# Mutating a minibinder against a Thermoplasmata oxidoreductase

A site rich in methionine and other nonpolar side chains, with a few charges among them, asks a binder to cover greasy surface while accommodating polar groups. The target here is a pyridine nucleotide-disulfide oxidoreductase from a Thermoplasmata archaeon, possibly a single domain of it, and the binder is a 72-residue helical protein.

Target: MVVEKKEAISIIVYDNHFDKLMMPMIVAQGALAMGWEVNIFYTFFGLQGLMRKRNPKLPGMFRFFTGMIQKKMAKQKVMSYKEFMRSNIEMGAHIWACNMSMEMMGWKKKDMFEGVKVAGVAKYLDMSADASINLAFG

Starting binder: GKEVLIEELRELARESDGEEAEMAREMIRELEKPNPSRETKESAMFFIVFLRYMSGDFDPRKVAELQQAVNQ

Structure prediction before any mutation:
């Protein structure tokens, strides 16, 4: 079966480290500026990235550079992670929280960024099937 | 594979100074070790994407190429 690809990017996020959370935000900004459809599905540990009150760090030995990167972003007036998330949603990115992961973690939509939608993994499969670019972070 | 990430980081280190260039060189040192972890390769990918975004020289399609290099 041939699936026709469309101008869309599909991203799955299943890790809560700063690099894995920031990359989807940067990619989404660029893709939205190009007029592409953006779908980002958060599951497992990645779901923490949708919680308004979390401050993720880089993994392993690079965790000590997290503060340097964040200070550089502030100095150059680059949006923070939370500002990126809100901007991407405002620009039309589709941000999906995995319903099973929410249930397992005891996390509710009311504690997440405004505009976050809830879906099962079947939504990720649907959005990835005809997307021109598929990325996974975690 | 990792050679793509190293070359991108070398270019960025030449174009940058201070902490950014130091971080790029540190990442290169980690990638040059035998069998660098996927975690290390992904952090390097993030730094490449981050610096390209900040410089206005960012193409989201390039990210797919970098992720393929991470997977190899």

All structures and effects are computed, with each design judged at its modelled interface, and none is measured. Every mutant is built on and compared with the best design so far, called the reference. Mutated positions always belong to the binder.

## E to M at position 39, Y to F at 53 and F to W at 58

Together, these mutations are predicted to be harmless but no help, and the starting binder remains the reference. Positions 39 and 53 keep their partners, while the larger W58 adds target G30 to I26 and V27. Binder V49 and Q67 lose some packing.

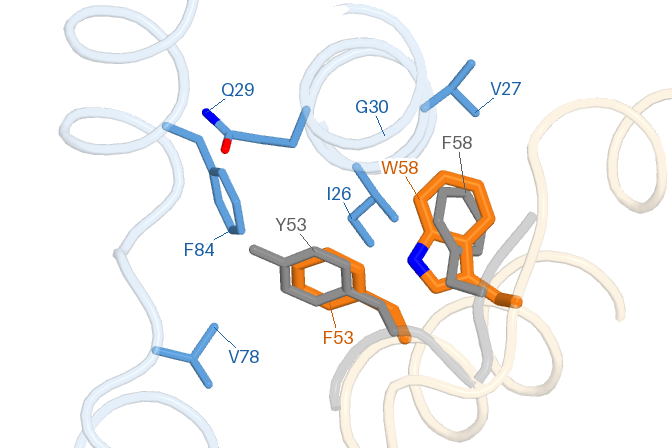
Y to F at 53 and F to W at 58 near target I26, V27 and F84, with old side chains gray, new ones orange and target residues blue. Only one of the repeated predictions is pictured each time, with dashes for its possible hydrogen bonds; some don't hold up in repeat predictions, and the text doesn't count them.

## V to L at position 63

The modelled interaction stays about as strong, so valine is kept. In the binder's fourth helix, leucine trades target V27 and L135 for target M23, apparently one nonpolar contact surface for an equivalent one.

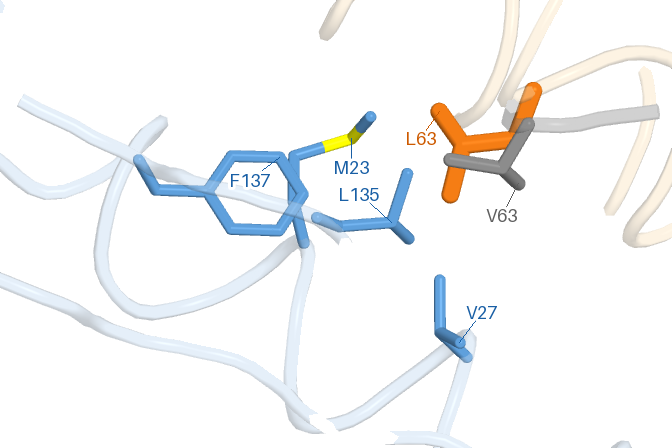
V to L at 63, with target M23, V27 and L135.

## F to Y at position 50

Tyrosine is predicted to boost binding greatly, and this mutant becomes the reference. The ring, in the third helix, still rests on target I69 and M73, with no evident hydrogen bond from its new hydroxyl. However, binder F47 now reaches target I69, and binder M54 reaches target M73 and V78. The longer side chain may seat the whole helix better.

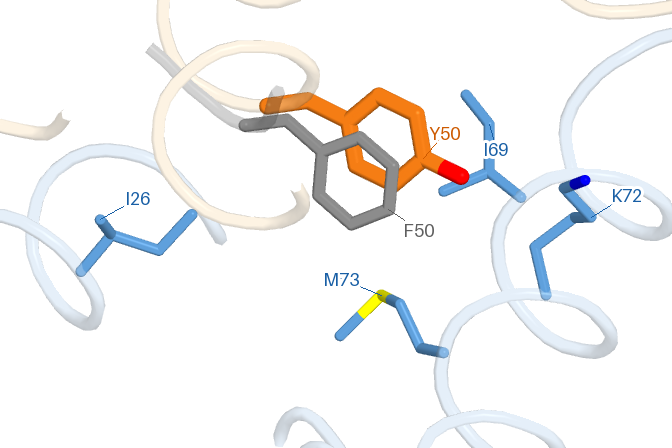
F to Y at 50, with target I69, K72 and M73.

## E to L at position 19

This mutation is expected to hurt badly and is dropped. Like glutamate, leucine touches target M68 from the second helix, while binder M54 loses target M73. So small a shift in contacts hardly explains the penalty.

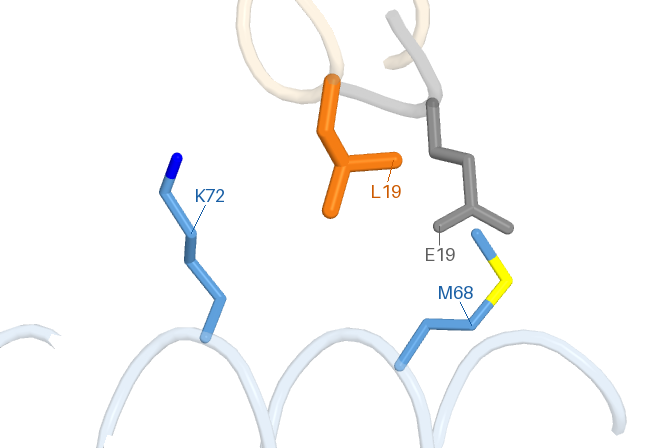
E to L at 19, beside target M68 and K72.

## E to R at position 42

The modelled interaction gets much weaker, and glutamate stays. E42 lies against target K20 and hydrogen-bonds to the backbone of target G138. Arginine forms a salt bridge with target D19 but brings positive charge close to K20. The binder shifts, and its second helix loses target M61, F62 and M68, so repulsion and added length probably outweigh the new bridge.

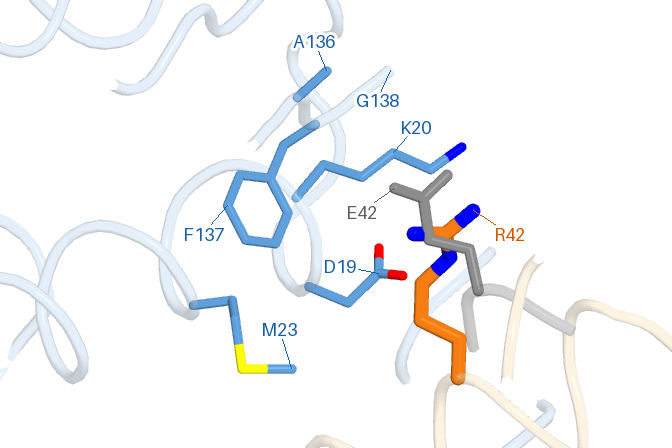
E to R at 42, with target D19, K20 and G138.

## E to D at position 42

Aspartate is computed to be neutral, leaving the reference unchanged. The shorter acid gives up the hydrogen bond to target G138 and forms a salt bridge with target K20, which plausibly compensates.

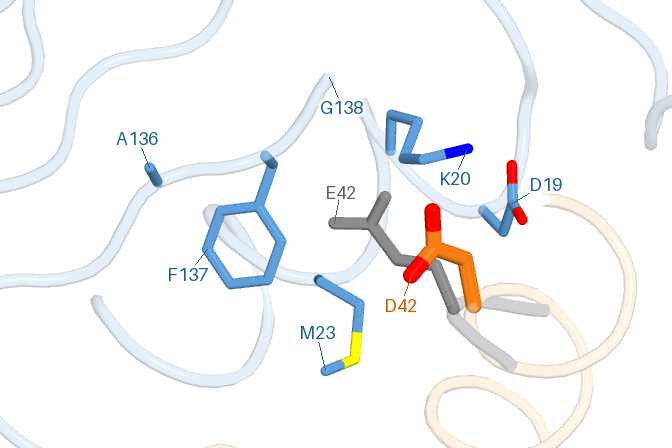
E to D at 42, with target K20 and G138.

## E to Y at position 19

Tyrosine here is predicted to be very harmful and is not kept. It retains target M68 and adds a hydrogen bond to the backbone of target I69, but binder F46 loses its packing on I69. As with leucine, a more hydrophobic side chain seems ill suited to this position.

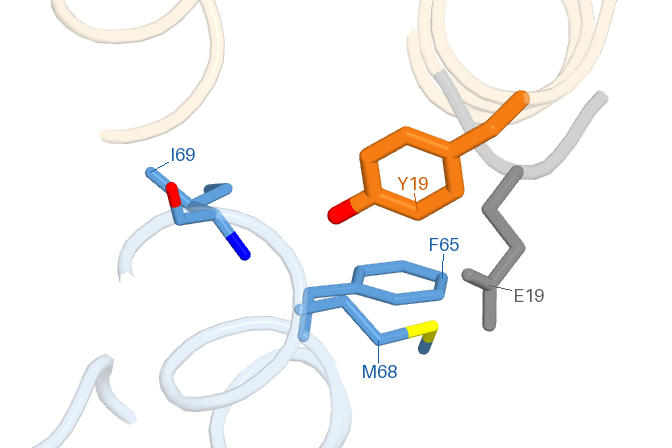
E to Y at 19, near target F65, M68 and I69.

## E to Q at position 20 and E to I at 39

The pair is expected to diminish binding sharply and is discarded. E20 lies along target M68 and K72, and E39 against target P59. In the mutant's shifted pose, Q20 only grazes target Q76 and I39 only grazes target M61. Losing an acid beside K72 may matter, but the two effects cannot be separated.

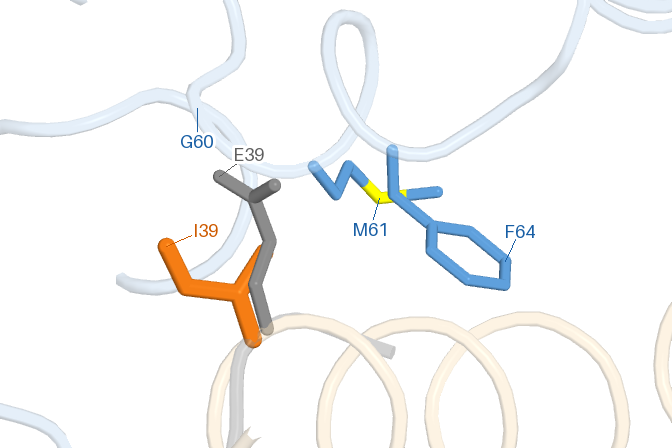
E to I at 39, with the old binder laid onto the new pose, near target G60, M61 and F64.

## Y to L at position 53 and Q to N at 67

This combination is computed to be favorable, and both mutations enter the reference. Y53 spans target I26, V78 and F84, whereas leucine touches only I26. N67 stays on target L135 but loses the hydrogen bond to the target A136 backbone. Binder E22 and M23 newly reach target F65 and F62, respectively, suggesting that the smaller side chains let the binder settle differently.

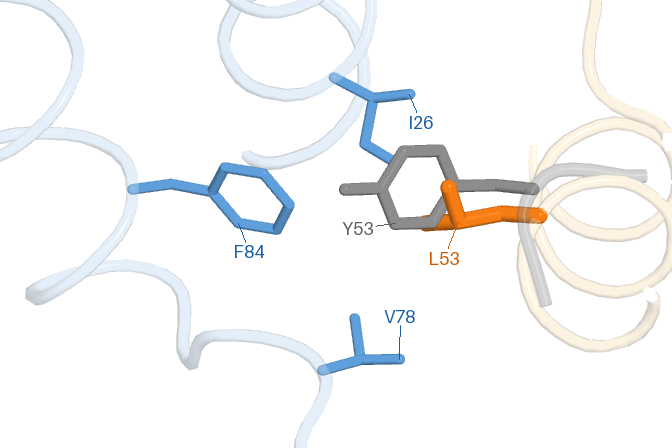
Y to L at 53, with target I26, V78 and F84.

## L to M at position 66

Methionine is expected to hurt, so leucine remains. Neither makes a lasting contact with the target. Elsewhere, binder N67 gains a hydrogen bond to target A136 and binder R61 loses target M34. The cost may be indirect, arising from how the fourth helix packs.

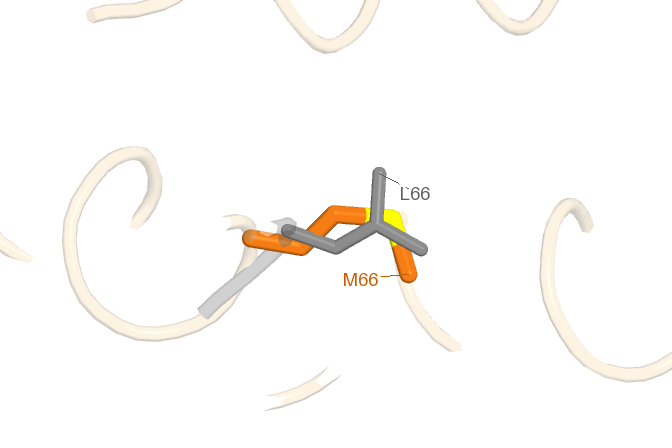
L to M at 66, with no target residue close enough to draw.

## Y to F at position 50 and L to F at 53

The double mutant is predicted to be strongly harmful and is set aside. Its placement on the target is too uncertain to say what replaces the packing of Y50 on target I69 and M73, or L53 on target I26. The result agrees with the earlier preference for tyrosine at 50, though either mutation could contribute.

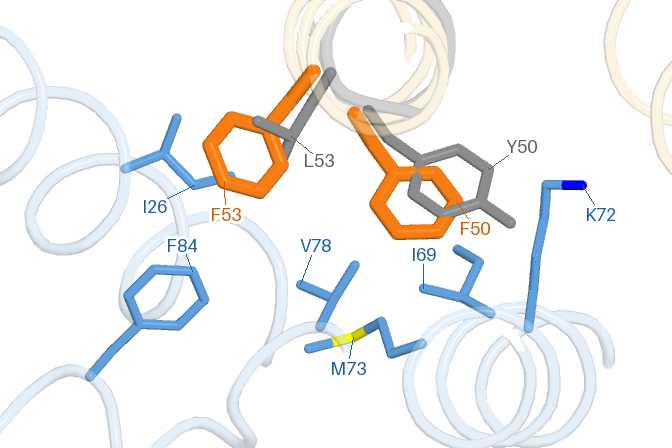
Y to F at 50 and L to F at 53, with target I26, I69, M73 and F84.

## L to Y at position 53

Restoring tyrosine makes the modelled interaction weaker, although the ring regains target V78 and F84 alongside I26. This isolates leucine, which is retained, as a contributor to the earlier gain. A compact side chain seems to fit better despite touching less.

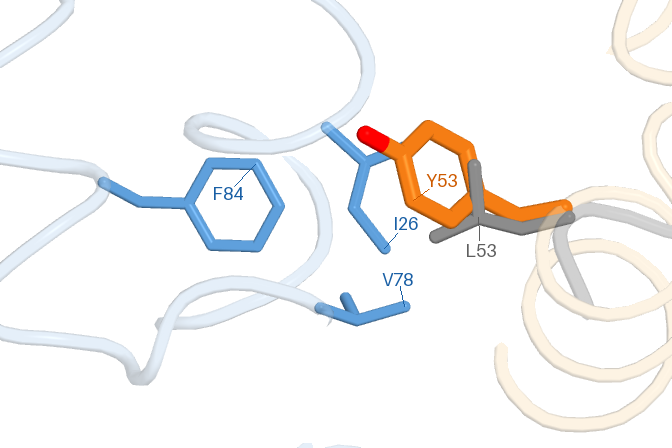
L to Y at 53, with target I26, V78 and F84.

## E to Q at position 19

Glutamine is predicted to be harmless, with no gain to carry forward. It touches target M68 just as glutamate does. Given the leucine and tyrosine results, a slender polar side chain appears to matter more here than charge.

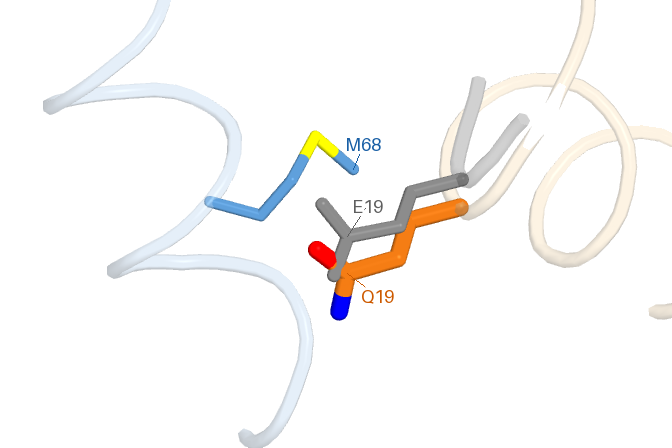
E to Q at 19, beside target M68.

## Y to K at position 50 and N to Y at 67

These mutations are computed to be unfavorable together, and the reference stands. Lysine leaves target I69 and M73 for I26, while Y67 keeps target L135 and hydrogen-bonds to the A136 backbone. The pose moves, pulling the second helix off target F65 and M68. A charge replacing a ring on nonpolar surface is a likely, though untested, cause.

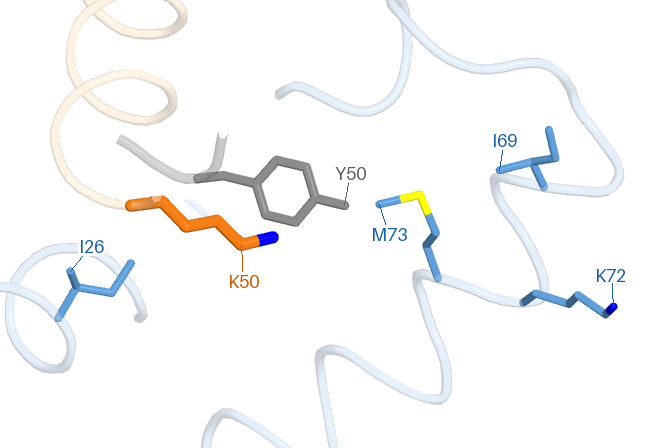
Y to K at 50, with target I26, I69 and M73.

## P to I at position 60, A to V at 64 and N to W at 67

The three are expected to help, and all join the reference. I60 packs against target V27 and A31, where proline met G30. V64 reaches target I133, where alanine only brushed L135. W67 extends from target L135 across A136 and F137 and hydrogen-bonds to the A136 backbone. The fourth helix probably gains from covering more nonpolar surface, but no single mutation can be credited.

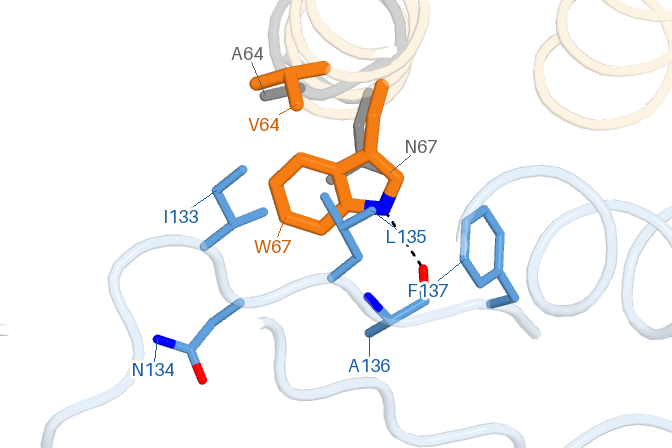
N to W at 67 and A to V at 64, along target I133, L135, A136 and F137.

## E to Q at position 42, Y to W at 50 and W to S at 67

Predicted binding is essentially unchanged, so the reference is kept. Q42 retains target K20 and G138, adding F137 and a hydrogen bond to the A136 backbone. W50 adds target K72 to I69 and M73. Serine has only a glancing contact with target L135, but binder R38 now hydrogen-bonds to the backbone of target A136 and G138. Gains and losses may cancel.

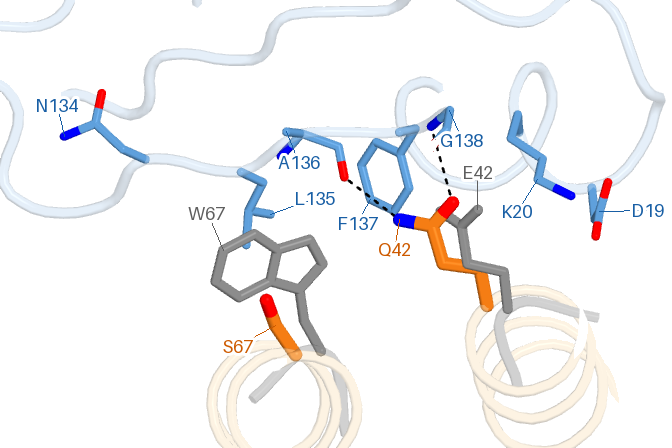
E to Q at 42 and W to S at 67, with target K20, L135, A136, F137 and G138.

## The best design

The best design carries Y50, L53, I60, V64 and W67. Its interface is modelled with confidence, and it is predicted to bind far better than the starting binder.

Final binder: GKEVLIEELRELARESDGEEAEMAREMIRELEKPNPSRETKESAMFFIVYLRLMSGDFDIRKVVELWQAVNQ

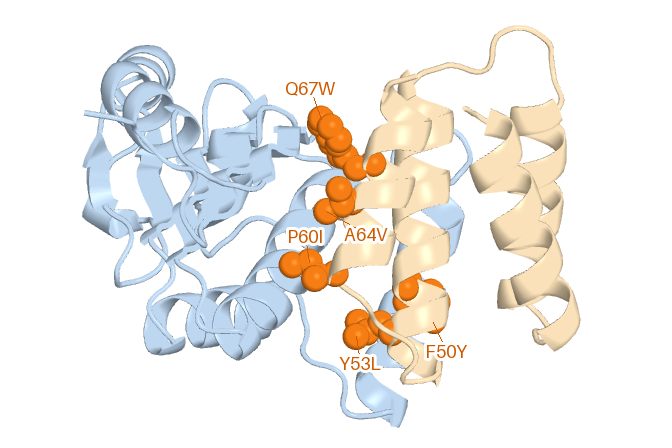
The final complex, with the target pale blue, the binder pale orange and side chains that differ from the start as orange spheres.

## What this target wants

The predictions favor a nonpolar core on the binder's third helix. F46, never mutated, contacts target F18, M22, M23, L58 and I69. Position 50 suits tyrosine against target I69 and M73, with tryptophan tolerated in one combination, and position 53 suits leucine against target I26. On the fourth helix, I60, V64 and W67 are favored as a group, covering target V27, A31, I133 and L135 through F137.

Around this core, the models favor polar side chains: glutamate or glutamine at 19, and an acid or possibly glutamine at 42, beside target K20. E20 and E39 are best not replaced together. The predictions argue against leucine or tyrosine at 19, arginine at 42, phenylalanine and probably lysine at 50, tyrosine at 53 and methionine at 66.